The binder covers a mostly helical patch on a bacterial amino acid-binding ACT domain-containing protein, where glutamates and lysines surround a tyrosine and a valine.

Target: MKNLAIKLDNKPGALAEMGEVLGNAGVSLEGGGVFVHNNIGVANFLVEDAEKGKKALESYGVEVFAVNEVLIQKLNQEVPGQLGKICRLMEKNNINIITQYSDHDNQLILVVDDYEKGKIVSENWSRGIY

Starting antibody Fv: VH: QVQLVQSGAEVKKPGASVKVSCKASGYSSTIYVINWVRQAPRQGLEWMGMITFSGGTTRYAQKFKDRVTMTRDTSTSTVYMELSSLRSEDTAVYYCARQDFDGNPYPLDYWGQGTLVTVSS VL: DIVMTQTPLSLSVTPGQPASISCRSSESSQDEDGEDFLYWYLHKPGQPPQLLIYLASNRASGVPDRFSGSGSGTDFTLKISRVEAEDVGVYYCMQKYGYLVTFGGGTKVEIK

The predicted pose of the binder on its target:
């Protein structure tokens, strides 16, 4: 599982076209979202075969910003403030969070600047060691 | 069966514009790209750009970006290439060619018959 | 900018003899799986170009087995094991780099 960061035109049909290209290439979207910023659609999606997705999109004419490693962990859905807690742990370890969303299994997905340090924090979170 | 049918030959004067059409038939999918490729007399094949049929997204070769516009009409399954500020060196046969994105590994697998554009004073 | 260089510019071949065409790209299209987005086309006068070889080495549907492609990275070769009269035309290599399409300069093949 990795993150695809994709540039979309801010126009009707852009997201549909992206999804059709990925679907025809056999790349399933497992979570993510799209936000418009400065008249650009900034899309981030969790995928299993990110390089296949990138090749299909670029060959079609859709720009890919990056393929990123992800941290995957669960938050306790019955306790408020869990997002704030894990994000504070990242800050205490001098880790910047670049992208955050949820997958289809209610898992928290993070793209961070320091994947190796972030991986340790994520593993400790999952073990309750924090 | 897949077919790409282009509009007929055109004669233009320098400074004019030309708009060539390319009509697709025999397709069940809208997930394809139409590329435009030209060949001037005694010259090789030259890529001009592409348009996605579904979304109308265009990408132009740097040489043509200031003079070419590609559009599509989804209701008629037709793509258009317009080249402006014509010069004598724009005399060429213009081809549309498709790439299908439904698992087909073939870029530019189907080509139109070509449209001769002659630019002369 | 990607430059595709073909050699030779022309070939005059006795029927039944082999032909070999080289293509060099200034930038590799190879992905991390080692796949090259390099293609060969035949353009006969009065007809649109037709695809012969896709992904460097695979024959397109209906292409005779006397055509073969080889090479990787930036250096590629098209071979015709036994040239026939119907093989006359101009051969082009083409590379896809994302959406970008770049053709080589072409190699004219004639029967002597």
């Amino acid at each position: 599982m990795k993150n695809l960061a994709i540039k979309l035109d801010n126009k009707p049909g852009a997201l549909a076209e992206m999804g059709e290209v990925l679907g025809n290439a056999g790349v399933s979207l497992e979570g993510g979202g799209v936000f418009v910023h400065n008249n650009i659609g900034v899309a981030n999606f969790l995928v299993e075969d990110a390089e296949k997705g990138k090749k299909a999109l670029e060959s079609y004419g859709v720009e890919v910003f990056a393929v990123n490693e992800v941290l995957i962990q669960k938050l306790n859905q019955e306790v408020p403030g869990q997002l704030g807690k894990i994000c504070r742990l990242m800050e205490k370890n001098n880790i910047n969070i670049i992208t955050q969303y949820s997958d289809h299994d209610n898992q928290l997905i993070l793209v961070v600047d320091d994947y190796e340090k972030g991986k340790i924090v994520s593993e400790n979170w999952s073990r309750g060691i924090y | 069966q897949v077919q790409l049918v282009q509009s007929g030959a055109e004669v233009k004067k320098p400074g004019a514009s030309v708009k060539v059409s390319c009509k697709a038939s025999g397709y069940s999918s809208t997930i394809y790209v139409i590329n435009w490729v030209r060949q001037a007399p005694r010259q090789g094949l030259e890529w001009m750009g592409m348009i996605t049929f579904s979304g109308g997204t265009t990408r132009y070769a740097q040489k043509f970006k200031d003079r070419v516009t590609m559009t599509r009409d989804t209701s008629t399954s037709t793509v258009y290439m317009e080249l402006s500020s014509l010069r004598s060196e724009d005399t060429a046969v213009y081809y549309c060619a498709r790439q299908d994105f439904d698992g087909n590994p073939y870029p530019l697998d189907y080509w139109g018959q070509g449209t001769l554009v002659t630019v002369s004073s | 900018d990607i430059v595709m260089t073909q050699t030779p510019l022309s070939l005059s071949v006795t029927p039944g003899q082999p032909a070999s065409i080289s293509c060099r790209s200034s930038e590799s299209s190879q992905d991390e799986d080692g796949e090259d987005f390099l293609y060969w086309y035949l353009h006969k006068p009065g007809q649109p170009p037709q695809l012969l070889i896709y992904l460097a080495s695979n024959r397109a549907s209906g292409v005779p087995d006397r055509f073969s492609g080889s090479g990787s990275g930036t250096d590629f070769t098209l071979k015709i094991s036994r040239v026939e009269a119907e093989d006359v035309g101009v051969y082009y290599c083409m590379q896809k780099y994302g959406y970008l399409v770049t053709f080589g300069g072409g190699t004219k093949v004639e029967i002597k």

None of these binders has been made or tested, so every structure and binding effect is a prediction. Numbering is sequential along each chain. Binder residues are labelled heavy or light, and unlabelled residues belong to the target. Each round modifies the incumbent, the best design so far.

## Round 1: CDR-H1 and CDR-L1

With heavy Y32F and light F37W, predicted binding goes up, and both substitutions are kept. Light Trp37 rests against Lys55 as the phenylalanine did, perhaps covering more of the lysine's hydrocarbon stem. Heavy position 32 loses its hydroxyl and still only grazes Tyr60. Nearby, heavy Ile31 gains contact with Tyr60, while heavy Ser54 loses its hydrogen bond to Glu20. Either substitution could be responsible.

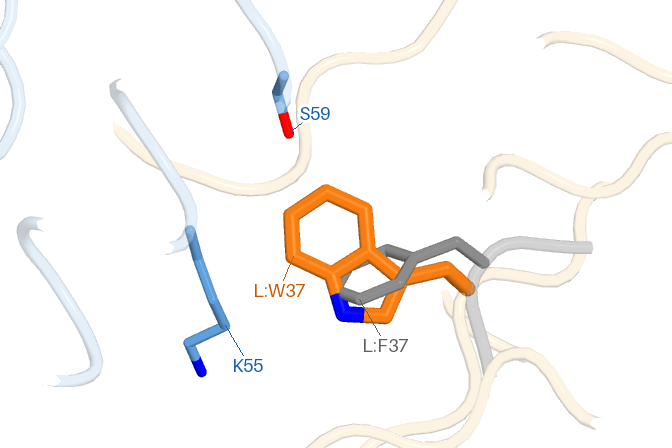
Light F37W beside Lys55 and Ser59, with the old side chain gray, the new one orange and target residues blue. Throughout, dashed lines are the polar contacts of just the one model drawn; some don't hold up in repeat predictions, and the text doesn't count them.

## Round 2: CDR-L1 and CDR-L3

Light E32K with light Y99V likely gives a looser binder than the incumbent, which stays. Light Lys32 removes a like-charge pairing with Glu51, which ought to help. However, light Val99 loses the tyrosine's packing against Gly61 and its backbone hydrogen bond to Glu58, plausibly the greater cost.

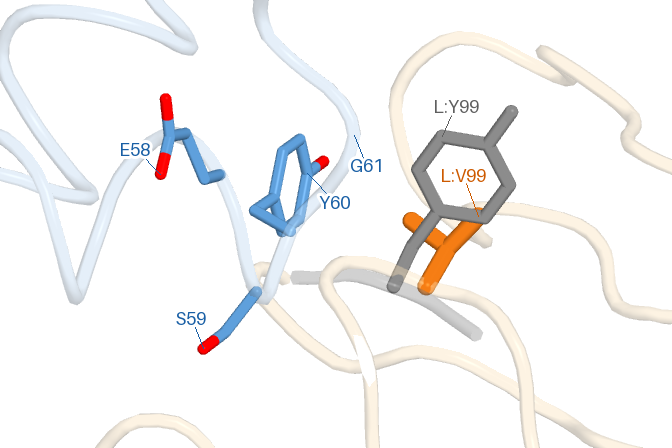
Light Y99V with Glu58, Ser59, Tyr60 and Gly61.

## Round 3: CDR-H1 and CDR-H3

The complex bearing heavy I31K and Y106V is likely far looser than the incumbent's, and both are dropped. Heavy Ile31 lies against Glu17, Glu20, Val21 and Tyr60, whereas lysine keeps only Glu20. Heavy Val106 gives up the tyrosine's contact with Ala56. A positive charge near glutamates apparently cannot repay the lost nonpolar packing.

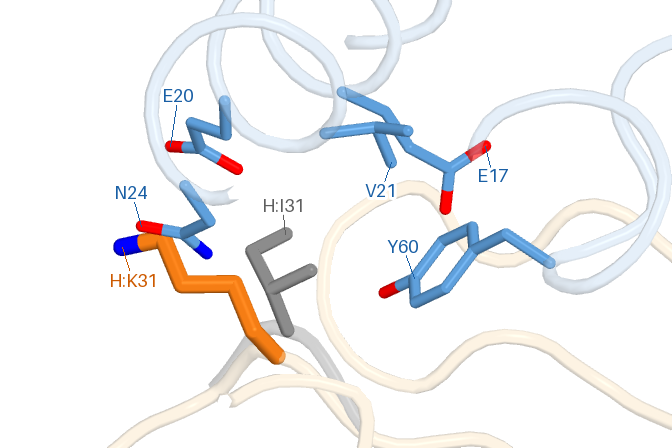
Heavy I31K with Glu17, Glu20, Val21 and Tyr60.

## Round 4: CDR-H2 and CDR-H3

For the heavy T52M and Y106G variant, predicted binding strength shrinks, so the incumbent stands. Heavy Met52 touches Glu17 and Tyr60 but lacks the hydroxyl to hydrogen-bond with Glu17, and heavy Gly106 no longer reaches Ala56. CDR-H2 gains hydrogen bonds elsewhere, yet heavy Ile31 leaves Tyr60 and heavy Phe101 leaves Ser59. Again, packing seems to matter more.

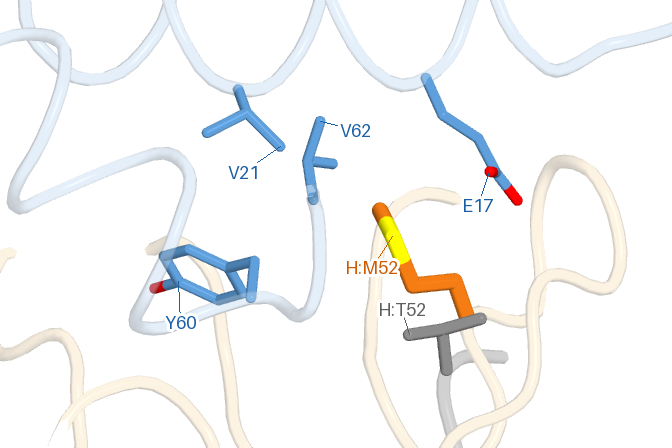
Heavy T52M with Glu17, Val21 and Tyr60.

## Round 5: CDR-H2 and CDR-H3

With heavy G55Q and D109E, modelled binding goes up, making this the new incumbent. Heavy Gln55 retains the backbone hydrogen bonds to Lys11 and Glu17, and now also lies against both, plus Gly13 and Ala14. Heavy position 109 makes no lasting contact either way, so the glutamine's added surface is the likelier cause, though it is not tested alone.

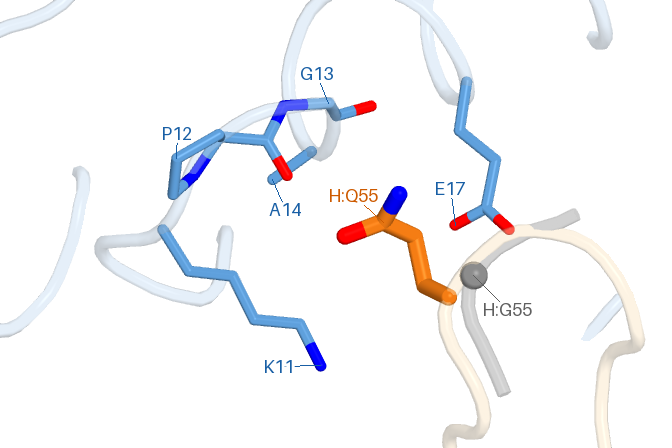
Heavy G55Q with Lys11, Gly13, Ala14 and Glu17.

## Round 6: CDR-H1 and CDR-H3

Heavy V33T with N104M likely leaves the binder on par with the incumbent, and neither is adopted. Heavy Thr33, shaped much like valine, preserves the contact with Tyr60. Heavy position 104 does not consistently reach the target with either side chain.

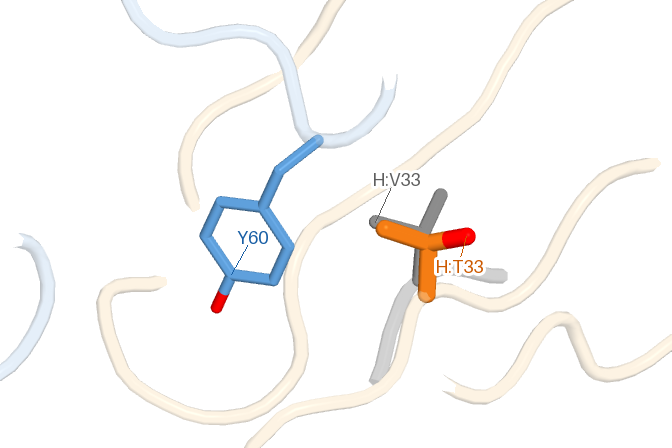
Heavy V33T beside Tyr60.

## Round 7: CDR-H3 and CDR-L1

The complex carrying heavy F101Y and light E32N is likely looser, so the incumbent remains. Heavy Tyr101 keeps Tyr60 and meets Val21 and Ala56, but loses Ser59 and the backbone hydrogen bond to Asn24. Accommodating the hydroxyl may shift the loop. Light Asn32 replaces repulsion from Glu51 with a hydrogen bond, although light Asp33 now sits near the like-charged Asp49.

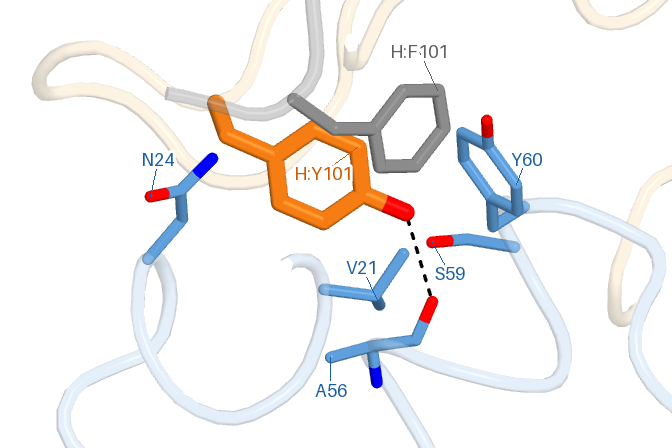
Heavy F101Y with Val21, Asn24, Ala56, Ser59 and Tyr60.

## Round 8: CDR-L1

For the light S29A and E35I variant, predicted binding strength holds steady, and the incumbent stays. Both sites are peripheral: light position 29 has no stable contact, and light position 35 only brushes Lys55 before and after. Light Glu32 stops packing against Glu51, at no evident cost.

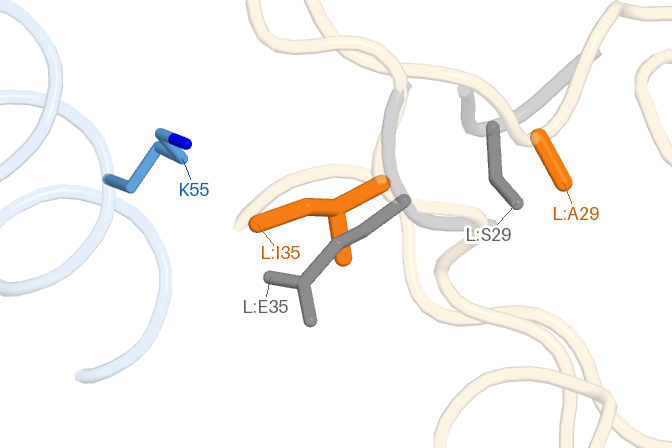
Light E35I and S29A, shown with Lys55.

## Round 9: CDR-H2 and CDR-L1

With heavy R59G and light D31Q, predicted binding goes down, and the pair is discarded. Removing heavy Arg59 removes a hydrogen bond to the Gly61 backbone. Light Gln31 still touches Lys55 but, being neutral, cannot form the aspartate's salt bridge. Either loss could explain the decline.

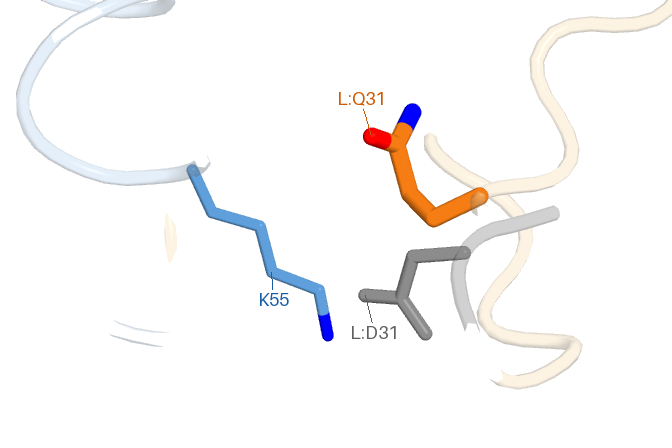
Light D31Q beside Lys55.

## Round 10: CDR-H2 and CDR-H3

Heavy M50W with G103Q likely yields a looser binder, and neither is kept. Heavy Trp50 turns a glancing contact with Tyr60 and Gly61 into packing, while heavy position 103 still only skims Asn24. However, heavy Gln55 loses its backbone hydrogen bonds to Lys11 and Glu17, suggesting that the bulky ring displaces CDR-H2.

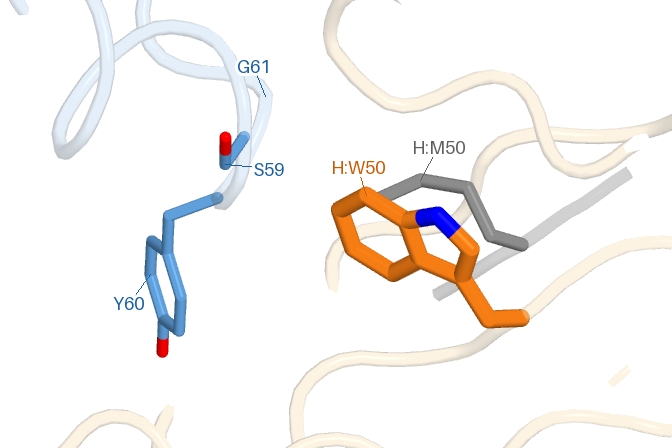
Heavy M50W with Ser59, Tyr60 and Gly61.

## Round 11: CDR-H3 and CDR-L3

The complex with heavy Q99N and light Y99R is likely far looser, leaving the incumbent in place. Beforehand, heavy Gln99 only grazes Ser59, while light Tyr99 covers Gly61 and pairs its backbone with that of Glu58. The variant cannot be placed reliably on the target, so no new contacts are available to explain the result.

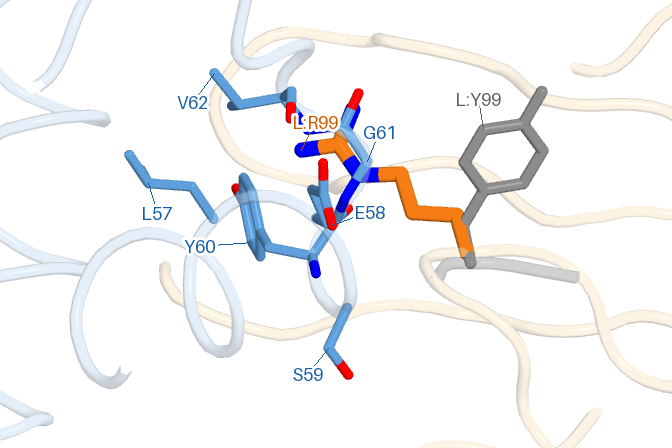
Light Y99R, laid onto the incumbent's pose, with Leu57 through Val62.

## Round 12: CDR-H1 and CDR-L3

For the heavy F32T and light K96S variant, computed binding strength shrinks sharply, and both are dropped. Light Lys96 hydrogen-bonds to Ser59, including its backbone, and serine appears too short to do so. Heavy position 32 stays marginal to Tyr60, though losing its ring might unsettle the neighbouring loops. Heavy Gln55 also loses its backbone bond to Glu17.

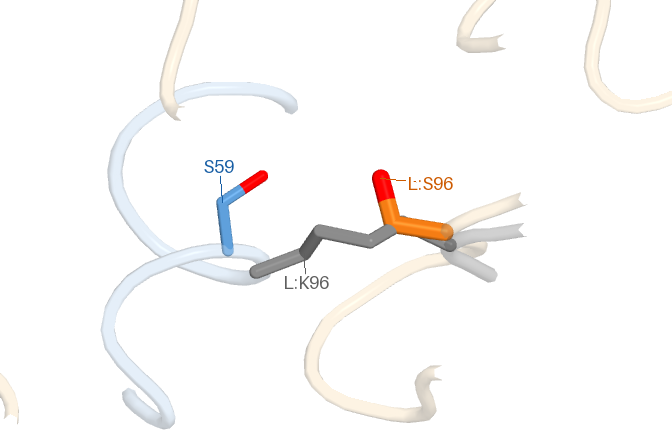
Light K96S beside Ser59.

## Round 13: CDR-H1 and CDR-H3

With heavy I31V and F101L, predicted binding goes down steeply, so the incumbent stands. Heavy Val31 still meets Glu20 and Tyr60. Heavy Leu101 keeps Tyr60 but loses Ser59 and the backbone bond to Asn24, just as tyrosine does, hinting that phenylalanine fits particularly well. A new hydrogen bond from heavy Gln99 to Ser59 and eased repulsion between light Glu32 and Glu51 apparently fail to compensate.

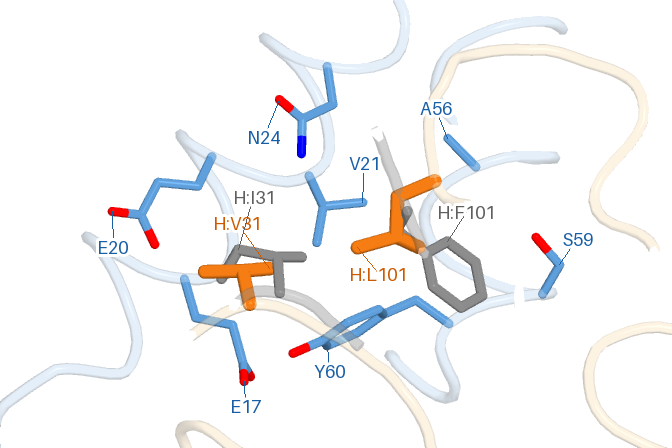
Heavy I31V and F101L with Glu20, Asn24, Ser59 and Tyr60.

## Round 14: CDR-H1 and CDR-H3

Heavy V33Q with Q99M likely binds on par with the incumbent, which is retained. Heavy Gln33 trades packing against Tyr60 for hydrogen bonds to the Ser59 and Tyr60 backbones, and heavy Met99 loses a faint contact with Ser59. This tolerance points tentatively to light Y99R as the larger problem in round 11.

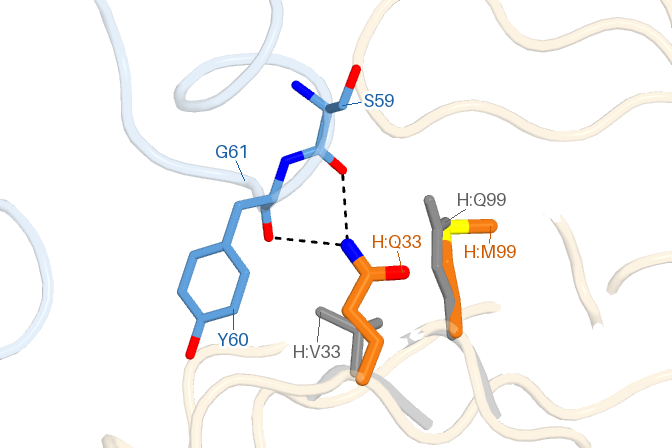
Heavy V33Q and Q99M with Ser59, Tyr60 and Gly61.

## Round 15: CDR-H1 and CDR-H2

The complex bearing heavy F32V and T52V is likely looser, and neither carries forward. Heavy Val32 loses a slight contact with Tyr60, while heavy Val52 preserves the threonine's packing there. CDR-H2 seems to rearrange: heavy Ser54 bonds to Glu17, and heavy Gln55 gains a bond to Lys11 but loses its Gly13 contact and its backbone bond to Glu17.

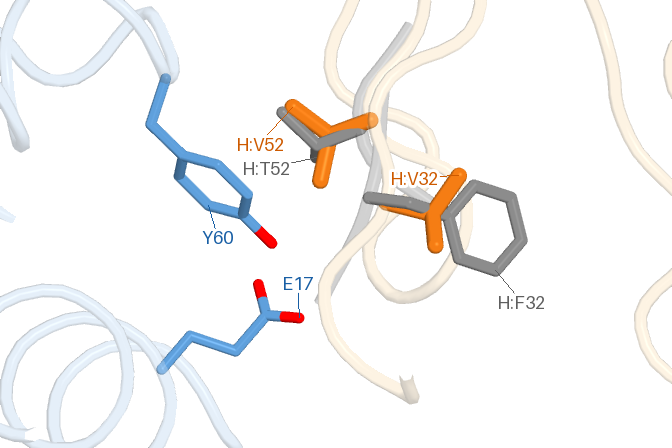
Heavy T52V and F32V with Glu17 and Tyr60.

## Round 16: CDR-H3

For the heavy D102N and N104M variant, predicted binding strength grows, and both are kept. Heavy Asn102 only brushes Asn24, as the aspartate did, but sheds a negative charge near an acidic surface. Heavy Met104 now lies against Lys55, which it does not do in round 6, so any benefit from it may depend on the accompanying substitution.

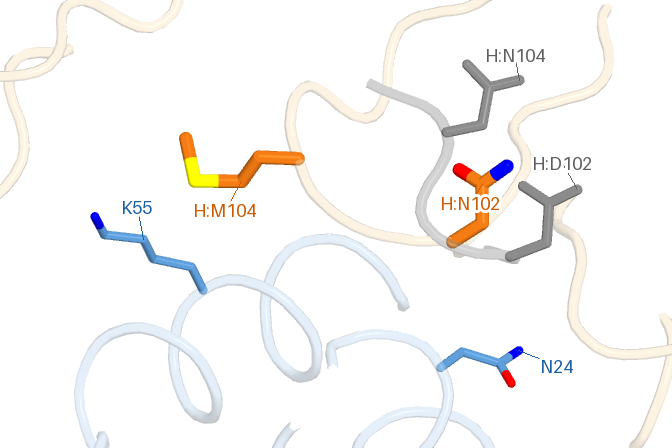
Heavy D102N and N104M with Asn24 and Lys55.

## What the target wants

The best design comes from round 16 and is predicted to bind far more tightly than the start. It carries heavy Y32F, G55Q, D102N, N104M and D109E, plus light F37W.

Final design: VH: QVQLVQSGAEVKKPGASVKVSCKASGYSSTIFVINWVRQAPRQGLEWMGMITFSQGTTRYAQKFKDRVTMTRDTSTSTVYMELSSLRSEDTAVYYCARQDFNGMPYPLEYWGQGTLVTVSS VL: DIVMTQTPLSLSVTPGQPASISCRSSESSQDEDGEDWLYWYLHKPGQPPQLLIYLASNRASGVPDRFSGSGSGTDFTLKISRVEAEDVGVYYCMQKYGYLVTFGGGTKVEIK

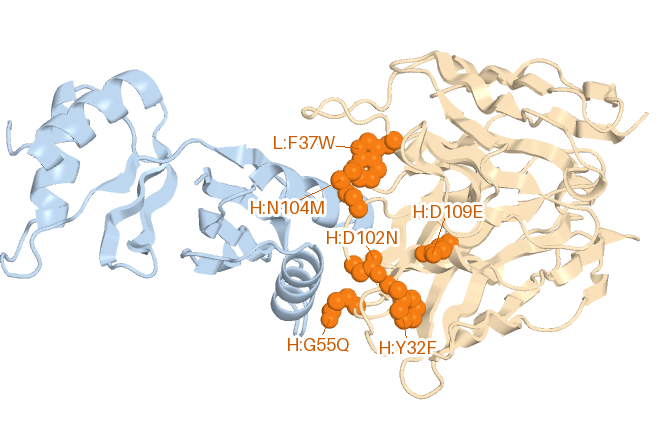
The final complex, with the target pale blue, the binder pale orange and side chains that differ from the start as orange spheres.

Because substitutions come in pairs, individual preferences are inferences. Around Val21, Ala56, Ser59 and Tyr60, the predictions favor hydrophobic packing from heavy Ile31, Phe101 and Tyr106, while heavy position 33 tolerates polar alternatives. At Lys11 and Glu17, they favor heavy Gln55 with its backbone hydrogen bonds intact, alongside the small, polar heavy Thr52.

Lys55 appears best served by salt bridges from light Asp31 and Asp33, with large nonpolar surfaces from light Trp37 and heavy Met104. Along Glu58 to Gly61, the predictions favor the aromatic light Tyr99 and long hydrogen-bond donors: heavy Arg59 and probably light Lys96, although the latter's bond is not evident in the final model.

Changes to avoid, on these predictions, are shortening those side chains, putting charge at heavy 31 or light 99, neutralizing light Asp31, crowding heavy 50, removing the ring at heavy 32, and replacing heavy Phe101 even with tyrosine or leucine.